User: The target is the Co2+/Mg2+ efflux protein ApaG from Flammeovirga: MEIAITDGIKVTVNTFFLPEYSVPAERHYVFSYQIRIENLSAYTVQLLTRNWDIIDITGTNRTVKNGNGVIGKNPVILPGDHFEYTSGCHFVSPIGKMSGSYKMQRVNDKKVFEVEIPEFTLMPSFSKN
The starting design is a 63-residue minibinder: SYEAEVEKLKEKLREASKANDKEGMKEVVKEHTRLQQKYPDEDGDEFFEAFFQAMEAAKKRNQ

Predicted structure:
Amino acid sequence: MEIAITDGIKVTVNTFFLPEYSVPAERHYVFSYQIRIENLSAYTVQLLTRNWDIIDITGTNRTVKNGNGVIGKNPVILPGDHFEYTSGCHFVSPIGKMSGSYKMQRVNDKKVFEVEIPEFTLMPSFSKN
Amino acid sequence: SYEAEVEKLKEKLREASKANDKEGMKEVVKEHTRLQQKYPDEDGDEFFEAFFQAMEAAKKRNQ
């Protein structure tokens, strides 16, 4: 679990390895991540865009710039409320990292600001039973 | 286009989920991995949302 707070917006990330959809022998590792965005500020905010830096340790790194919304949505989050979503990724490496930001806008005065997505590591649990 | 190919994969996911075809869903995820290699600036959110919805739908049908 990773957490970052920017201007009263708290972003929490939890990650999960999906062994049933991964094929290590074929260099195919699949993960999910759950992101919770809590609005601890006094302002109503709307998520506009996001940026990702994606590191596949032995593969090719990727960058997503100004992706519109999350999961096809531009959520509006009231003070004291939250938005939560799950997405996924796949790597050729058993280990990867993701980090990024959201571009948010305060609904009342249209001020735009960037919110940190904390860096998180994606790795499988091997032989932990 | 990436969007058009993702719509094809979503259809395959729905079919595999409805048929309880776990191997088929696994193959669709591999197809998306290959697609994203062609479009590395796409984050895959729309595909993965559909994938997790298909997983949950299949799980509920098997309760």
Where do they meet?

Reply: The binder's second and third helices, with the loop between them, lie across the target's strands, including T86 to H90. Target R50 and R62 meet the binder's loop, while a target loop carrying E20 and Y21 meets the helices. These structures and all the outcomes are model-based predictions, untested by experiment. Each step is compared with the parent sequence, the best design so far.

User: What does K26R+D41F+F52T do?

Reply: It is predicted to diminish binding. Binder F52 spans target L18, S32 and T86 to G88, whereas the smaller T52 reaches only T86. Binder R26 adds a hydrogen bond to the target's E20 backbone, and position 41 stays peripheral. Losing the ring may hurt, but the edits are not separated here.

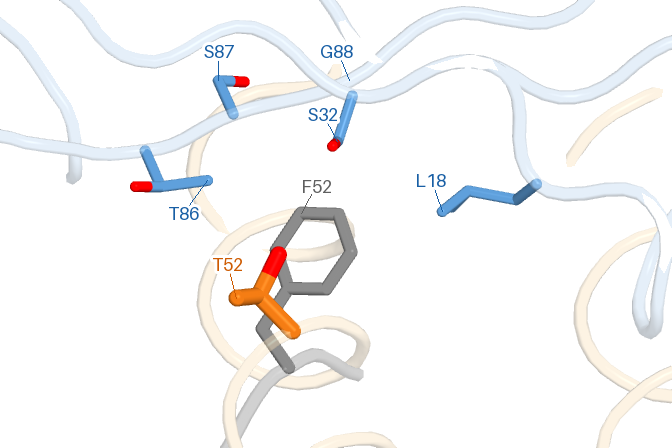
F52T beside target L18, S32 and T86 to G88, with the old side chain gray, the new one orange and target residues blue. Throughout, dashed lines are the polar contacts of just the one model drawn; the text goes by what most predictions agree on, which may be fewer bonds.

User: And H32L+E42N+D45A?

Reply: Predicted binding is about unchanged, so the parent sequence stays. Binder L32 rests against target H90 instead of hydrogen bonding, N42 loses a backbone hydrogen bond to target R62, and A45 gives up the salt bridge to target R50. New hydrogen bonds from binder Q36 and P40 may compensate.

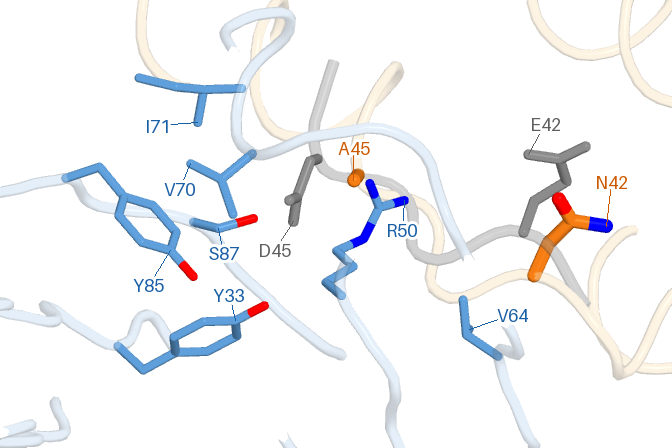
D45A and E42N, with target R50, V64, I71 and S87.

User: What about F48A?

Reply: It is a far poorer predicted binder. Binder F48 lies along target S87 to H90, and with alanine the binder cannot be placed reliably. Target G88 has no side chain, so it probably leaves a flat patch that a ring covers and a methyl group cannot.

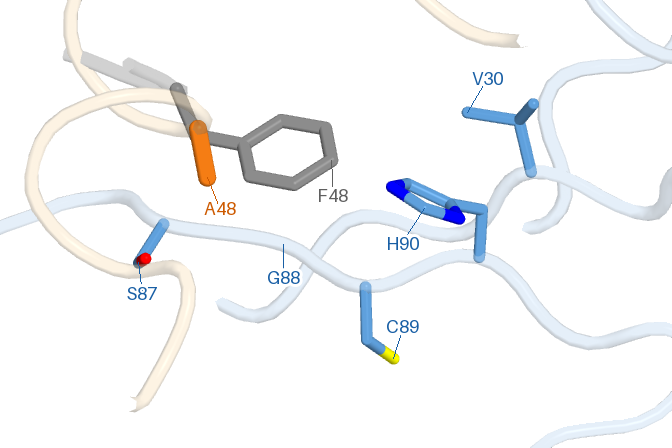
F48A, with target V30 and S87 to H90.

User: How does D45E fare?

Reply: It makes little difference to predicted binding and is not kept. The longer acid retains the salt bridge to target R50 and hydrogen bonds to the target's I71 backbone instead of S87. Meanwhile, the binder's loop gains contact with target W52 but loses hydrogen bonds to target R62, apparently an even trade.

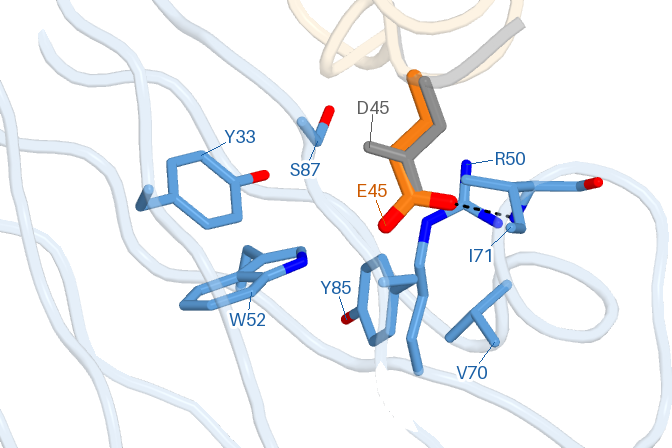
D45E, with target R50, W52, I71 and S87.

User: What happens with V29E+E42I+D43L?

Reply: This is a poorer predicted binder. Binder L43 gains nonpolar contact with target W52 and I54 but forfeits a salt bridge to target R50. Binder E29 exchanges contact with target V30 for a hydrogen bond to target H28, while I42 preserves its backbone bond. Either exchange could be responsible.

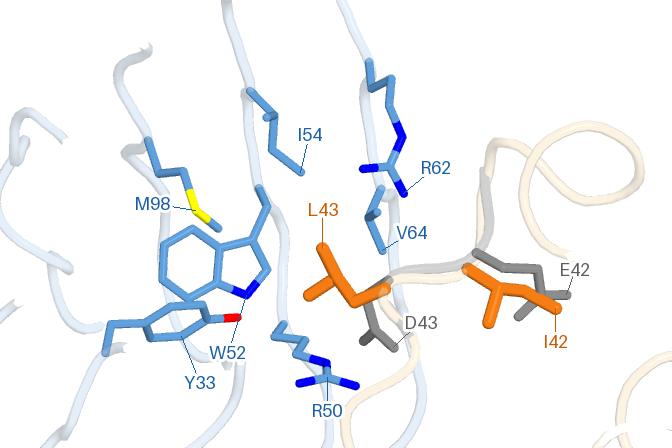
D43L and E42I, with target R50, W52, I54 and R62.

User: And F48Y?

Reply: It is predicted to boost binding and enters the parent sequence. Tyrosine keeps a ring over target S87, G88 and C89. Its hydroxyl has no evident partner, so the gain may be indirect: binder K22 gains a salt bridge to target E20, and binder Q36 replaces H32 and T33 in hydrogen bonding to target H90.

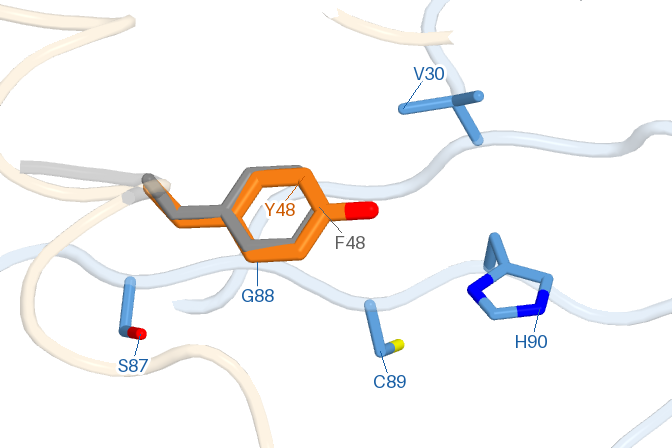
F48Y, with target V30 and S87 to H90.

User: What does M25W+Y48N+F52L do?

Reply: It is predicted to diminish binding sharply, leaving no dependable placement. The binder loses both rings lying on the strand around target G88 and gains bulk near target Y21. Given F48A, losing Y48 is a plausible cause, though the other edits may contribute.

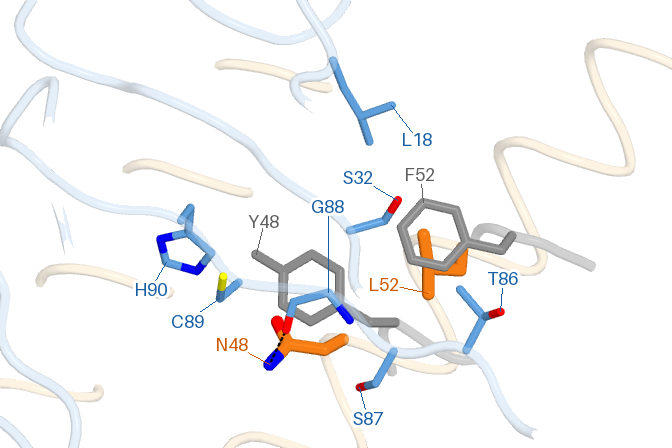
F52L and Y48N, with target L18, S32 and T86 to H90.

User: What about K26R alone?

Reply: It is a poorer predicted binder. Arginine keeps lysine's contact with target Y21 and adds a hydrogen bond to the target's E20 backbone. The contacts do not explain the decline, and an extra hydrogen bond evidently guarantees nothing.

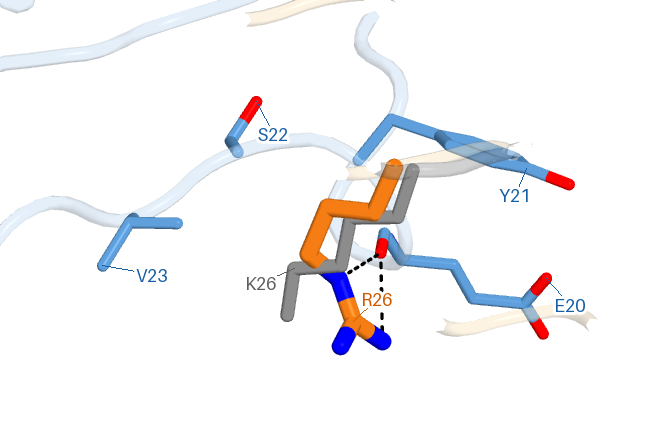
K26R, with target E20 to V23.

User: And G44L?

Reply: It is predicted to diminish binding greatly. Binder G44, in the loop, only grazes target S87. Leucine meets target R62, while the binder loses its salt bridge to target E20 and hydrogen bond to target W52. Glycine may permit a turn or close approach that leucine disrupts.

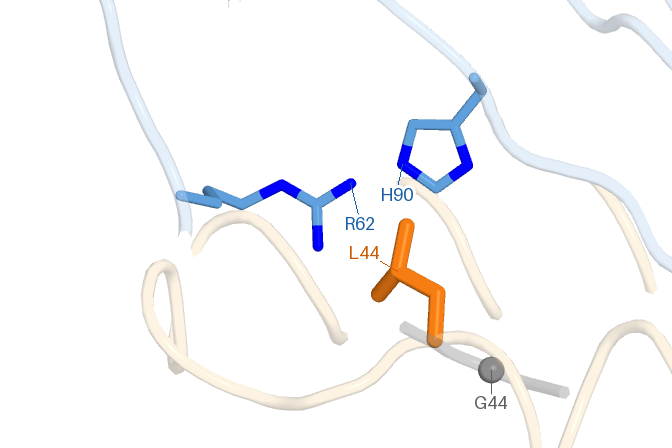
G44L, with target R62 and H90.

User: How does K26F fare?

Reply: It is a much poorer predicted binder. The ring touches target V23 as well as Y21, but binder K22 loses its salt bridge, and packing against target H28 and H90 thins. Since arginine also fares worse, charge alone cannot explain the preference; lysine's slim, flexible shape may matter.

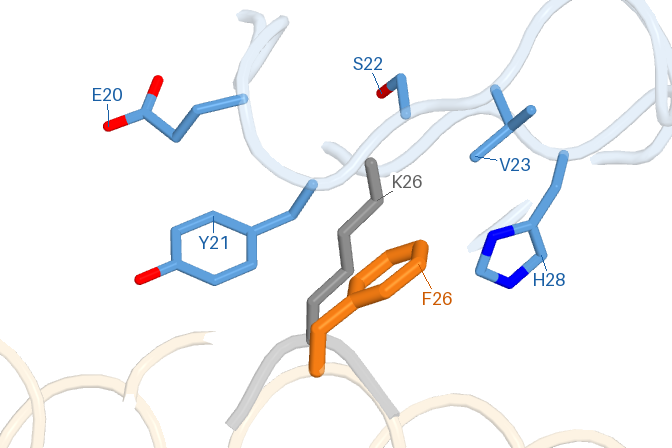
K26F, with target E20 to V23 and H28.

User: What happens with Y48T?

Reply: It is predicted to diminish binding severely, and no reliable bound arrangement emerges. Threonine has a hydroxyl but cannot spread over target S87 to C89, which again suggests that the ring is what counts.

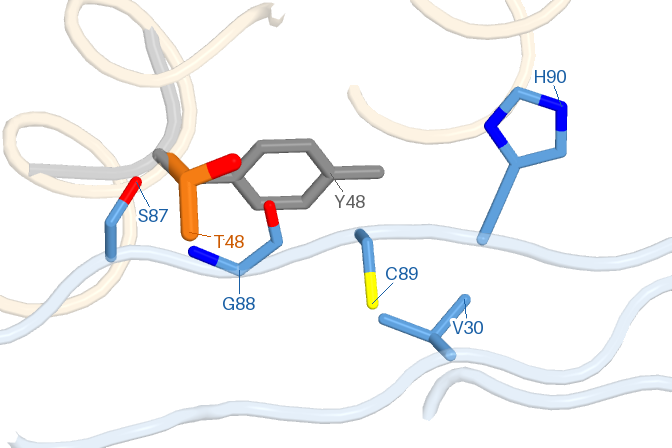
Y48T laid onto the earlier design's pose, with target V30 and S87 to H90.

User: And E49H?

Reply: It is a better predicted binder and becomes the parent sequence. Both side chains rest against target I71 from the third helix, so the contacts leave the gain unexplained. A mostly neutral ring may suit that nonpolar neighbour better than an acid does.

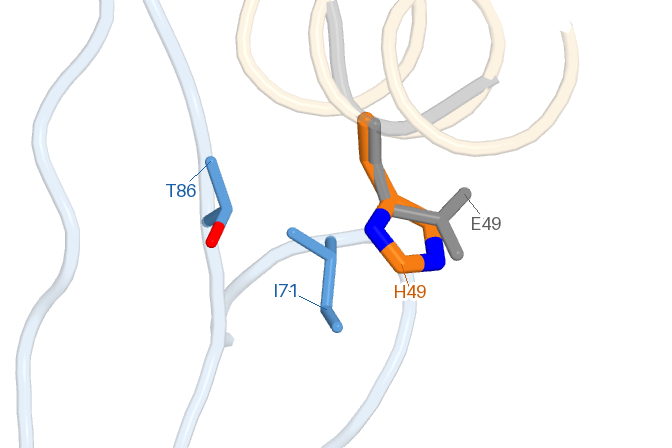
E49H, with target I71 and T86.

User: What does K22Q+D45E+F52M do?

Reply: It is predicted to boost binding, and all three edits carry forward. Binder Q22 leaves target E20 for Y21. Binder E45 keeps the salt bridge to target R50 and adds a hydrogen bond to target Y85. Binder M52 covers less than phenylalanine but holds target S32 and T86, while binder H49 gains a hydrogen bond to the target's T86 backbone. No single edit can take the credit, and D45E alone is neutral in the starting design.

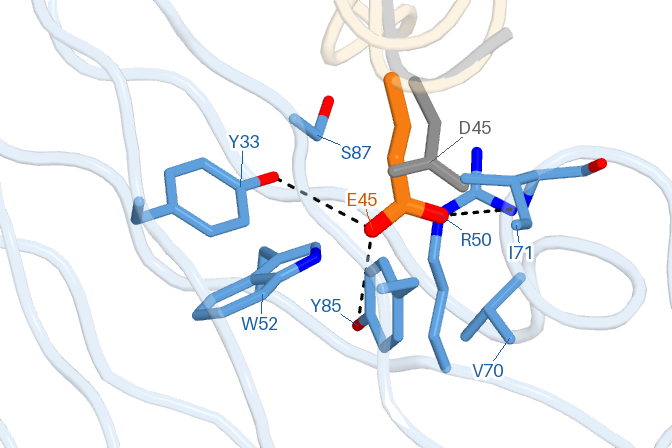
D45E, with target R50, V70, I71, Y85 and S87.

User: What about E42Q?

Reply: Predicted binding stays level, and the edit is not kept. Either residue merely brushes target R62 and V64 from the binder's loop, so its charge seems unimportant.

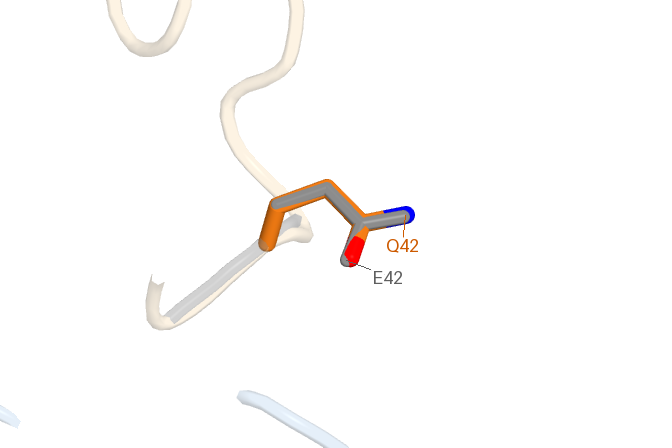
E42Q, with no target residue close enough to be drawn.

User: And M55A?

Reply: It is a comparable predicted binder, so the parent sequence stands. Binder M55 leans on target L18 and Y21, whereas alanine hardly reaches Y21. That packing appears dispensable, perhaps because binder F51 covers the same residues.

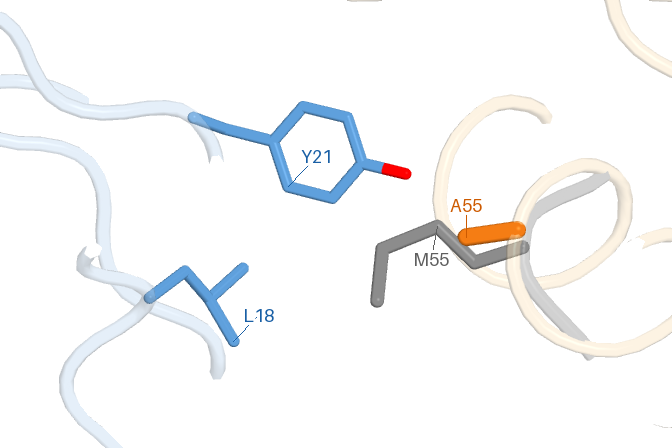
M55A, with target L18 and Y21.

User: How does T33A fare?

Reply: It leaves predicted binding much the same and is not adopted. Alanine loses threonine's hydrogen bond and packing with target H28 but still touches target H90. New contacts from binder V29 and K30 may offset the loss.

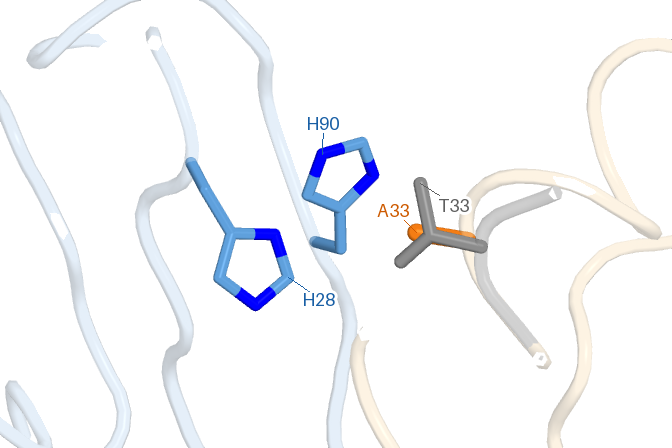
T33A, with target H28 and H90.

User: Which design is best overall?

Reply: The one carrying K22Q+D45E+F48Y+E49H+F52M, a far better predicted binder than the start, with a confidently modelled interface: SYEAEVEKLKEKLREASKANDQEGMKEVVKEHTRLQQKYPDEDGEEFYHAFMQAMEAAKKRNQ

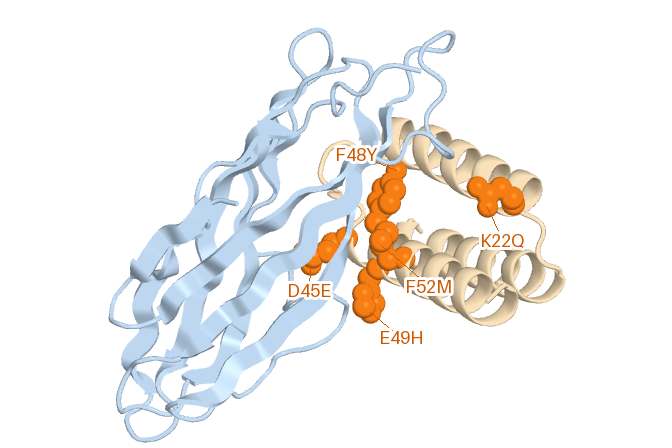
The final complex, with the target pale blue, the binder pale orange and side chains that differ from the start as orange spheres.

User: What does this target want from a binder?

Reply: Above all, the predictions favor an aromatic ring at binder position 48, preferably tyrosine, over target S87 to C89. They also favor histidine at 49 beside target I71, glycine at 44 in the loop, and lysine at 26 against target Y21. Binder Q22, E45 and M52 are favored as a set. Acids at binder 43 and 45 pair with target R50, though neither is shown to be essential, and binder positions 33, 42 and 55 tolerate the single edits tried.

The predictions argue against small residues at binder 48, leucine at 44, and arginine or phenylalanine at 26, even where the new side chain adds contacts.